# Refining a minibinder against a lipocalin-like protein

The target is a lipocalin-like domain-containing protein from Sphingobacteriales.

Target sequence: MKKLKTTALLAICLILITGCSSNGVEGKWQYAGGVYNGKARKAATEFLMQRTYTSDTYEAYLLEGQLEPELYNSGSYEIKGDSILITSKFSSQPSQNDNVTVAYKFKTEGDKMITSGVLPNGMVVEEHWKKVD

Starting minibinder: MSRREKIRRRVVRHILEDMAENSEDYPDMKFPFNLSDEDFDKLVDLVMEVAEENKVDEGDDDLINLAVKKFA

Predicted starting complex, target first:
């Protein structure tokens, strides 16, 4: 039997493996604005805020022109169902609770992600992200 | 000023500019209008100072309102 059936099965397995490699958030995302206590805020045009998720960590950077990216937040994350649990380990902004885990609902649709939740201080947030190529 | 403090200032300034452009969304906040660039920078500094003192996010509406009240 010299058919390529075994080769085709391996190709199918490789396709399935690559299809299972994403948890929906891994990669680089750019802040595209949000809604804070029901009030819309626009993303800046003079600088970009980008967040990169690895398998279990994230790093958030501000990008401005030719300047080196500036890390402003980083930590760990975990996906549980339709929730992303974010634990900040470093922040350049004042924070009541470094090492506090905040649960956000998240939804991805194509190259867009929306996260929503309530911060420790009670602010209701919805943030919009666009995937960066 | 450190790079991280510069980042904080850029973000705070943007938030305040966005609020000023959409002041109708903040009817209970007496946002100062017609500030010179210098006075706007002072407001940015005050927001950052109040946020540090209270350990609250610089984008928090109640924190910004507190700073605006102190500025006036």
């Amino acid at each position: 039997m010299k058919k390529l059936k075994t080769t085709a099965l391996l190709a199918i397995c490789l396709i399935l493996i690559t299809g299972c490699s994403s948890n929906g958030v891994e990669g680089k995302w750019q802040y595209a604005g949000g809604v804070y206590n029901g009030k819309a805020r626009k993303a800046a045009t003079e600088f970009l805020m980008q967040r990169t998720y690895t398998s279990d960590t994230y790093e958030a950077y501000l990008l401005e022109g030719q300047l080196e990216p500036e890390l402003y937040n980083s930590g760990s994350y975990e996906i549980k169902g339709d929730s992303i649990l974010i634990t900040s380990k470093f922040s350049s902004q004042p924070s009541q609770n470094d090492n506090v885990t905040v649960a956000y609902k998240f939804k991805t649709e194509g190259d867009k992600m929306i996260t929503s939740g309530v911060l420790p201080n009670g602010m209701v947030v919805e943030e919009h992200w666009k995937k960066v190529d | 000023m450190s790079r991280r403090e510069k980042i904080r200032r850029r973000v705070v300034r943007h938030i305040l500019e966005d609020m000023a452009e959409n002041s109708e969304d903040y009817p209970d906040m007496k946002f100062p209008f017609n500030l010179s660039d210098e006075d706007f920078d002072k407001l940015v500094d005050l927001v950052m100072e109040v946020a540090e003192e209270n350990k609250v996010d610089e984008g928090d509406d109640d924190l910004i309102n507190l700073a605006v009240k102190k500025f006036a």

All structures and outcomes here are computed, and none has been measured in the laboratory.

## Variant 1

The mutations Arg8Lys, Glu21Asp and Glu52Ile give a variant predicted to underperform the starting design. In binder helix 1, Arg8 rests against target Gln93 and Pro94, whereas lysine reaches only Gln93. Ile52 in helix 2 also lets go of Pro94, and the shorter Asp21 loses a faint contact with target Lys42. Reduced coverage of that proline may contribute to the decline.

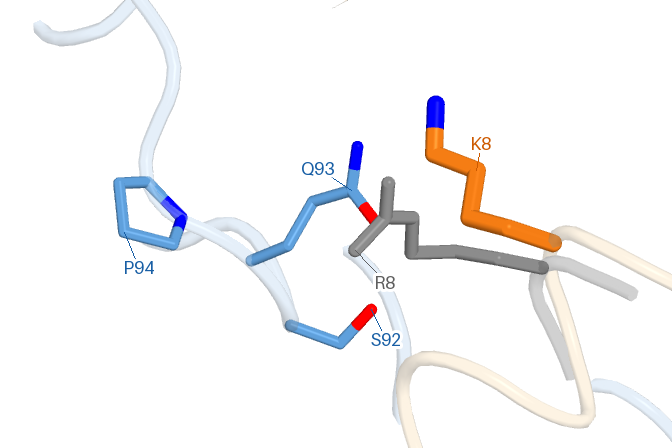
Arg8Lys beside target Ser92, Gln93 and Pro94, with the old side chain gray, the new one orange and target residues blue. Only one of the repeated predictions is pictured each time, with dashes for its possible hydrogen bonds; the discussion ignores those that don't recur across predictions.

## Variant 2

The model suggests that Arg3Val, Arg10Val and Lys55Arg leave affinity far lower than before. The original helix 1 arginines form salt bridges, Arg3 with target Glu70 and Arg10 with target Glu64. Short, uncharged valine can supply neither, a plausible cause, although the variant cannot be placed reliably enough to read its contacts.

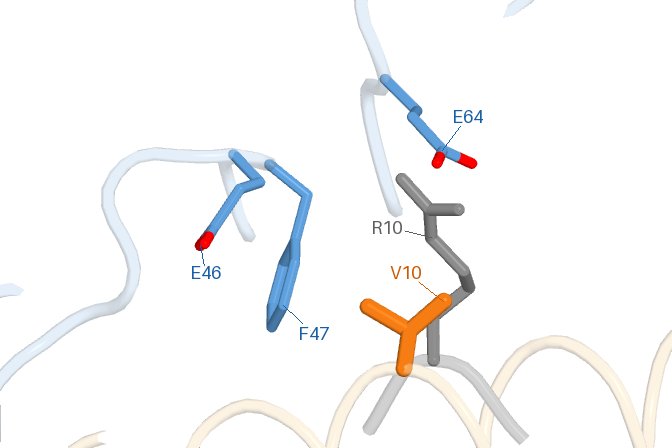
Arg10Val with target Glu46, Phe47 and Glu64.

## Variant 3

Assuming the binder acquires Asp18Gln, Lys55Val and Val56Phe, the complex is expected to be much less stable. The original residues only graze the target, Asp18 near target Lys42 and the two loop residues near target Pro94 and Gln96. No dependable binding arrangement emerges, and such light contacts do not explain so large a loss.

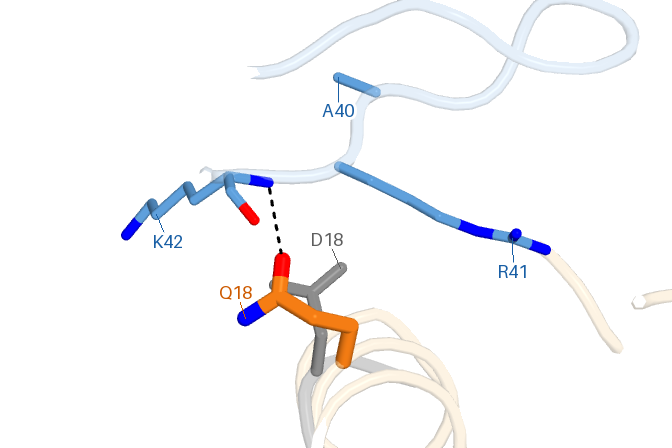
Asp18Gln with target Ala40, Arg41 and Lys42.

## Variant 4

With Arg8Ser, Asp18Gln and Lys55Gln, predicted binding goes down. Binder Ser8 hydrogen-bonds to target Gln93 but gives up the packing on Pro94. Gln18 settles against target Arg41 and Lys42, bonding to the latter's backbone, while Gln55 stays peripheral. Binder Glu17 also approaches target Glu46, so repulsion and lost packing may outweigh the new bonds.

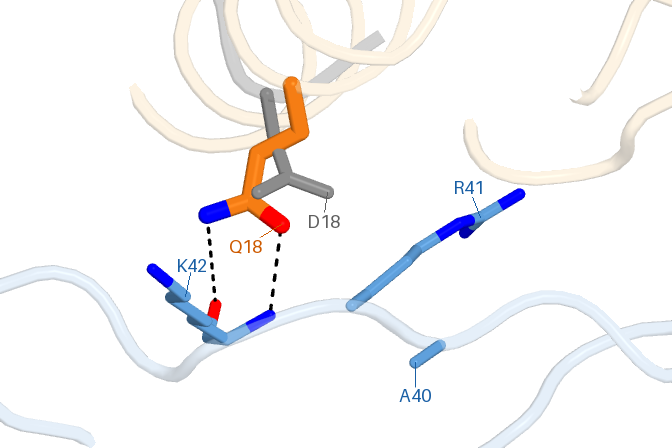
Asp18Gln alongside target Ala40, Arg41 and Lys42.

## Variant 5

Modelled engagement of the target by the Arg10Lys, Ala20Ile and Asp61Glu variant intensifies greatly. Binder Lys10 keeps the salt bridge to target Glu64 and the contact with Phe47, and now packs against Glu64 too. In helix 3, Asp61 pairs with target Lys39 and Arg41; the longer Glu61 keeps Lys39 and exchanges Arg41 for a hydrogen bond to target Asn37. Ile20 makes no lasting contact.

Elsewhere, binder Asp18 bonds to the backbone of target Lys42, and the backbone of binder Glu58 to target Gln93, although Arg8 loses its packing. This broader polar network may explain the gain, but no single mutation can be credited. All three carry forward in what is now the current lead.

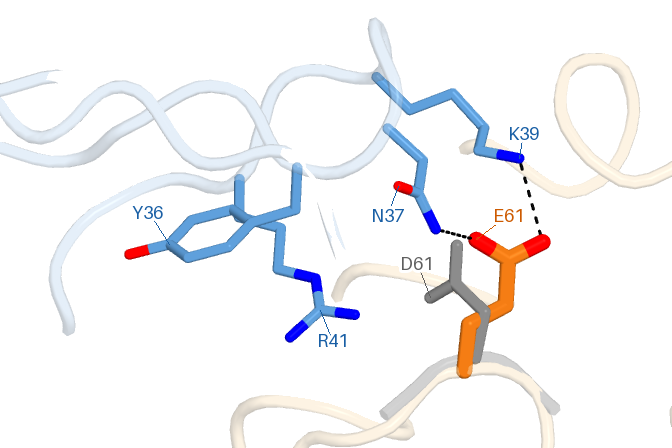
Asp61Glu with target Tyr36, Asn37, Lys39 and Arg41.

## Variant 6

With Ile7Met, Val56Arg and Asp57Gly, engagement is predicted to fade. Binder Ile7 sits against target Leu62 and Glu70; methionine keeps Leu62 but trades Glu70 for target Phe47 and Glu64. Arg56 adds a backbone hydrogen bond to target Gln96, and Gly57 remains marginal. Meanwhile, binder Arg3 loses its salt bridge to Glu70, which may cost more than the additions return.

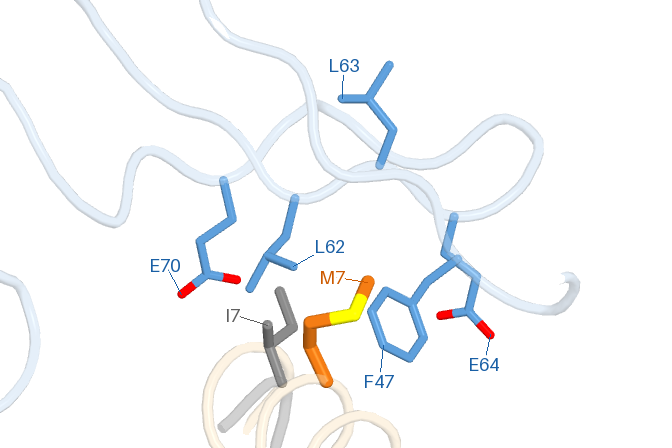
Ile7Met with target Phe47, Leu62, Glu64 and Glu70.

## Variant 7

The set Arg4Ala, Asp39Glu and Asp57Glu is computed to underperform the current lead. Binder Ala4 still touches target Ser92 but cannot reproduce arginine's salt bridge to target Glu70. Neither new glutamate makes substantial contact. The hydrogen bonds from binder Glu58 to target Gln93 and binder Glu61 to target Asn37 also disappear, suggesting a cost spread over several sites.

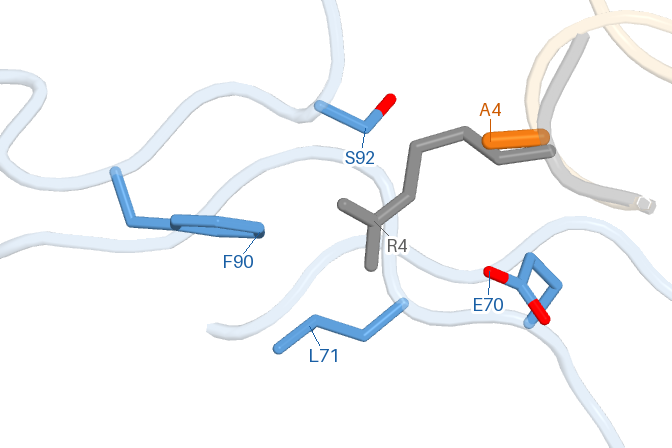
Arg4Ala with target Glu70, Leu71, Phe90 and Ser92.

## Variant 8

The model suggests that Arg4Lys, Glu52Lys and Asp60Leu leave affinity much lower. Binder Lys4 lies against target Glu70 without a salt bridge: preserving a charge does not guarantee preserving its pairing. Nonpolar Leu60 loses aspartate's hydrogen bond to target Asn121, and Lys52 loses a light touch on target Pro94. Binder Asp18 and Glu58 lose hydrogen bonds as well.

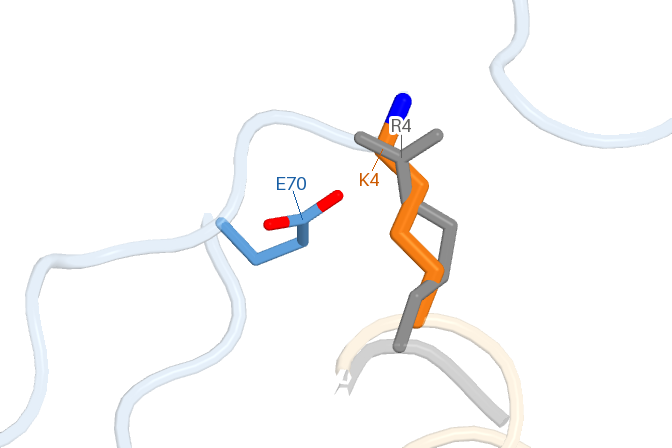
Arg4Lys near target Glu70, with the old binder overlaid on the new pose.

## Variant 9

If the binder acquires Val11Met, Glu21Phe and Asp60Ala, the complex is predicted to be far less stable. Binder Met11 extends valine's contact with target Phe47 to Met49, Leu62 and Tyr72. However, Phe21 forfeits a salt bridge to target Lys42, and Ala60 cannot hydrogen-bond through its side chain to target Asn121. Extra hydrophobic packing apparently fails to compensate for the polar losses, which again include bonds from binder Asp18 and Glu58.

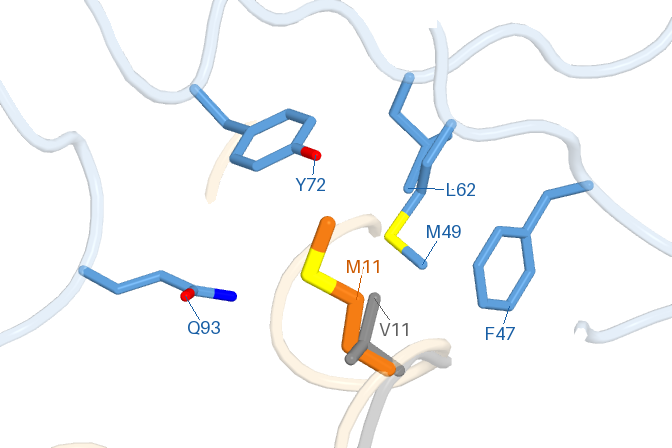
Val11Met with target Phe47, Met49, Leu62 and Tyr72.

## Variant 10

What happens to predicted binding with Arg3Lys, Arg4Tyr and Asp60Val is that it goes down. Binder Lys3 retains the salt bridge to target Glu70, but not arginine's contacts with target Leu67 and the Glu68 backbone. Tyr4 lies against target Phe90 and Ser92, giving up the second Glu70 bridge, and Val60 loses the bond to target Asn121. The binder shifts, perhaps because fewer directional bonds hold it.

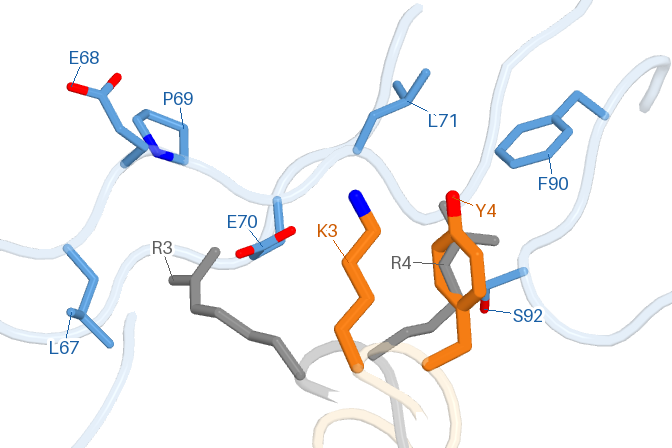
Arg4Tyr and Arg3Lys with target Leu67, Glu68, Glu70, Phe90 and Ser92.

## Variant 11

Computed engagement by the Lys55His, Asp57Phe and Gly59Ser variant wanes sharply. The binder moves, and none of these loop positions keeps a steady contact. The backbone bond from Gly59 to target Arg41 vanishes, along with the bonds from neighboring Glu58 and Asp60. Glycine may permit a loop shape that serine resists, though the other mutations could also be responsible.

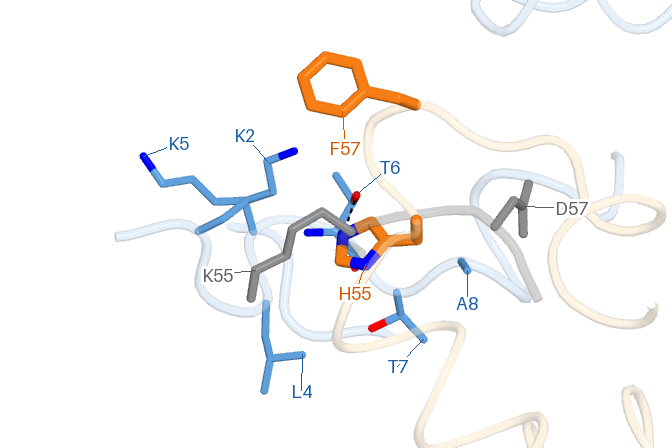
Lys55His and Asp57Phe with target Lys2, Leu4, Lys5 and Thr6, the old binder overlaid on the new pose.

## Variant 12

With Asn22Thr, Ser36Thr and Val56Ala, engagement is expected to intensify. Binder loop positions 22 and 36 have no persistent target contact before or after. Ala56, like valine, only brushes target Pro94 and Ser95, adding a faint touch on Gln93. These contacts do not explain the improvement; an effect on loop shape is possible. The variant becomes the current lead, carrying all three mutations forward.

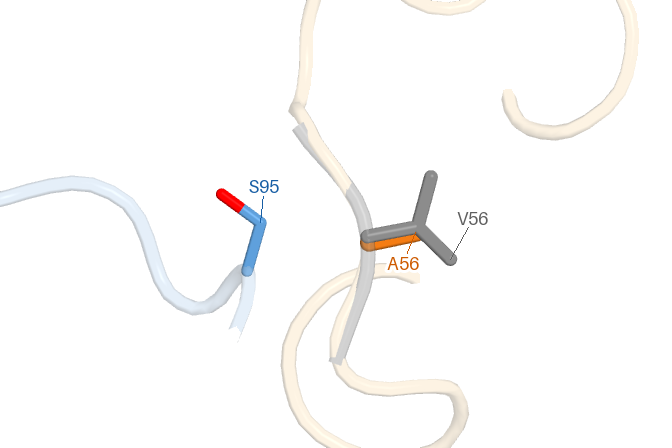
Val56Ala beside target Ser95.

## Variant 13

Arg4Glu, Lys10Phe and Glu61Gln together rank far below the current lead in the prediction. Each removes a charge used in a salt bridge, with target Glu70, Glu64 and Lys39 respectively, and Glu4 would put one acid beside another. The variant's position on the target is uncertain, so this electrostatic explanation is inferred from the lead's contacts.

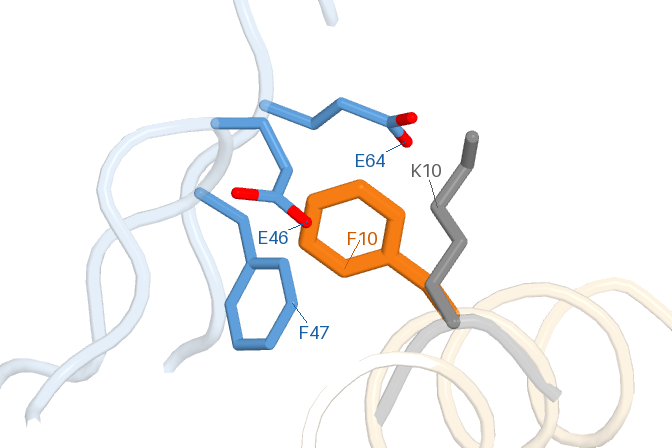
Lys10Phe with target Glu46, Phe47 and Glu64, the variant overlaid on the earlier design's pose.

## Variant 14

According to the model, Arg3Val, Arg4Tyr and Tyr26Glu leave affinity far lower than before. Val3 nestles against target Leu62, Glu70 and Tyr72, and Tyr4 meets target Ser92 and Gln93, but both arginine salt bridges are gone. Glu26 loses tyrosine's contact with target Lys39 despite its complementary charge. The binder repositions, and its Lys6 pairs with target Glu64 and Glu70, apparently an insufficient substitute.

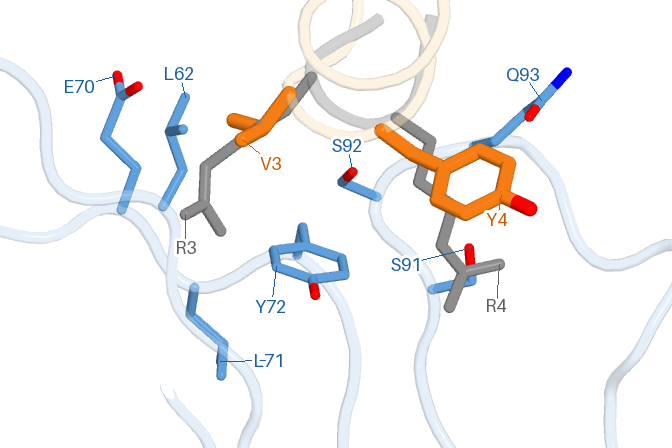
Arg3Val and Arg4Tyr with target Leu62, Glu70, Tyr72, Ser92 and Gln93, the old binder overlaid on the new pose.

## Variant 15

Assuming the binder takes on Lys10His, Ile15Val and Glu52Trp, the modelled complex is much less stable. Binder His10 still meets target Phe47, but this mostly neutral side chain replaces the Glu64 salt bridge with a hydrogen bond. Val15, like isoleucine, skims target Arg41, while Trp52 covers target Gln93 as well as Pro94. Binder Glu58 loses its backbone bond to Gln93, so both the missing charge and a disturbed loop may matter.

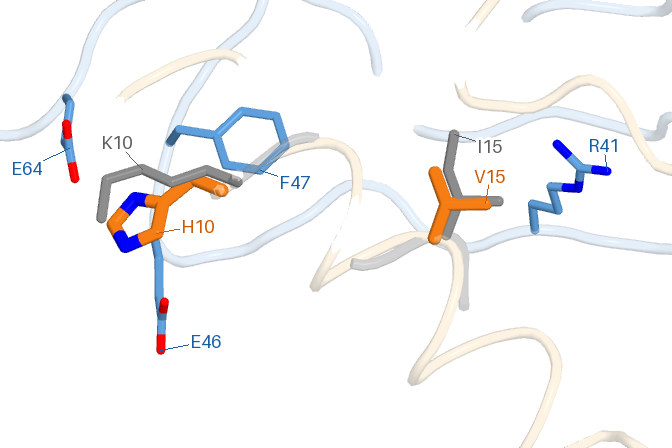
Lys10His and Ile15Val with target Arg41, Glu46, Phe47 and Glu64.

## Variant 16

With Ile15Glu, Asp25Leu and Asp60Ile, predicted binding drops steeply. In the current lead, Ile15 grazes target Arg41, Asp25 rests against target Lys39, and Asp60 bonds to target Asn121. Hydrophobic replacements for the two aspartates probably suit these polar partners poorly, but no trustworthy arrangement of the complex is available to confirm it.

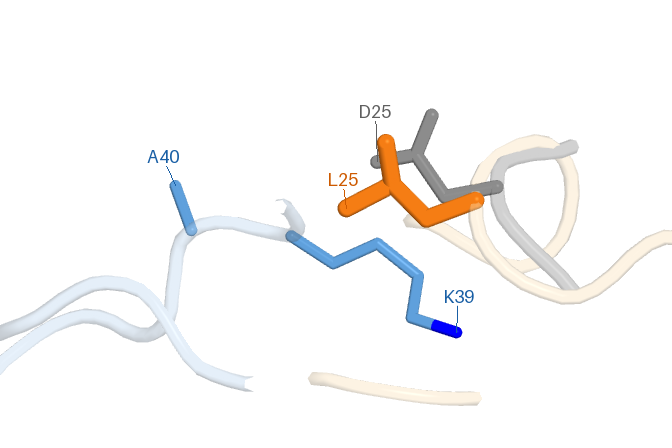
Asp25Leu with target Lys39 and Ala40, the variant overlaid on the earlier design's pose.

## What the target wants from a binder

The best design is variant 12, predicted to bind far better than the start. It carries Arg10Lys, Ala20Ile, Asn22Thr, Ser36Thr, Val56Ala and Asp61Glu.

Final sequence: MSRREKIRRKVVRHILEDMIETSEDYPDMKFPFNLTDEDFDKLVDLVMEVAEENKADEGDEDLINLAVKKFA

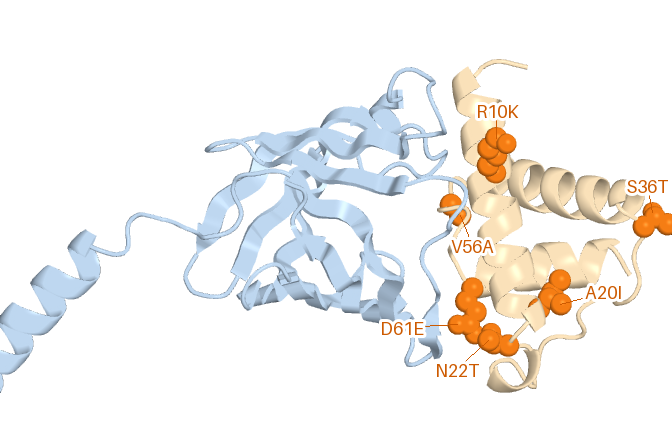
The final complex, with the target pale blue, the binder pale orange and side chains that differ from the start as orange spheres.

Because the mutations come in groups, preferences at single positions are inferences. On helix 1, the predictions favor positive charges facing the target's acids: arginines at 3 and 4 for Glu70, and lysine at 10 for Glu64. Nearby, binder Ile7, Val11 and His14 cover target Leu62 and Phe47, while acidic Asp18 and Glu21 engage target Lys42 and aromatic Tyr26 rests on target Lys39.

They also favor an intact polar stretch from binder 58 to 61: Glu58 for target Gln93 and Pro94, Gly59 for Arg41, Asp60 for Asn121, and Glu61 for Asn37 and Lys39.

The changes to avoid are removing positive charge at 3, 4 or 10, making 60 nonpolar, and disrupting the Glu58 backbone bond. Every variant that does one of these is predicted to bind less well, even when it gains packing elsewhere.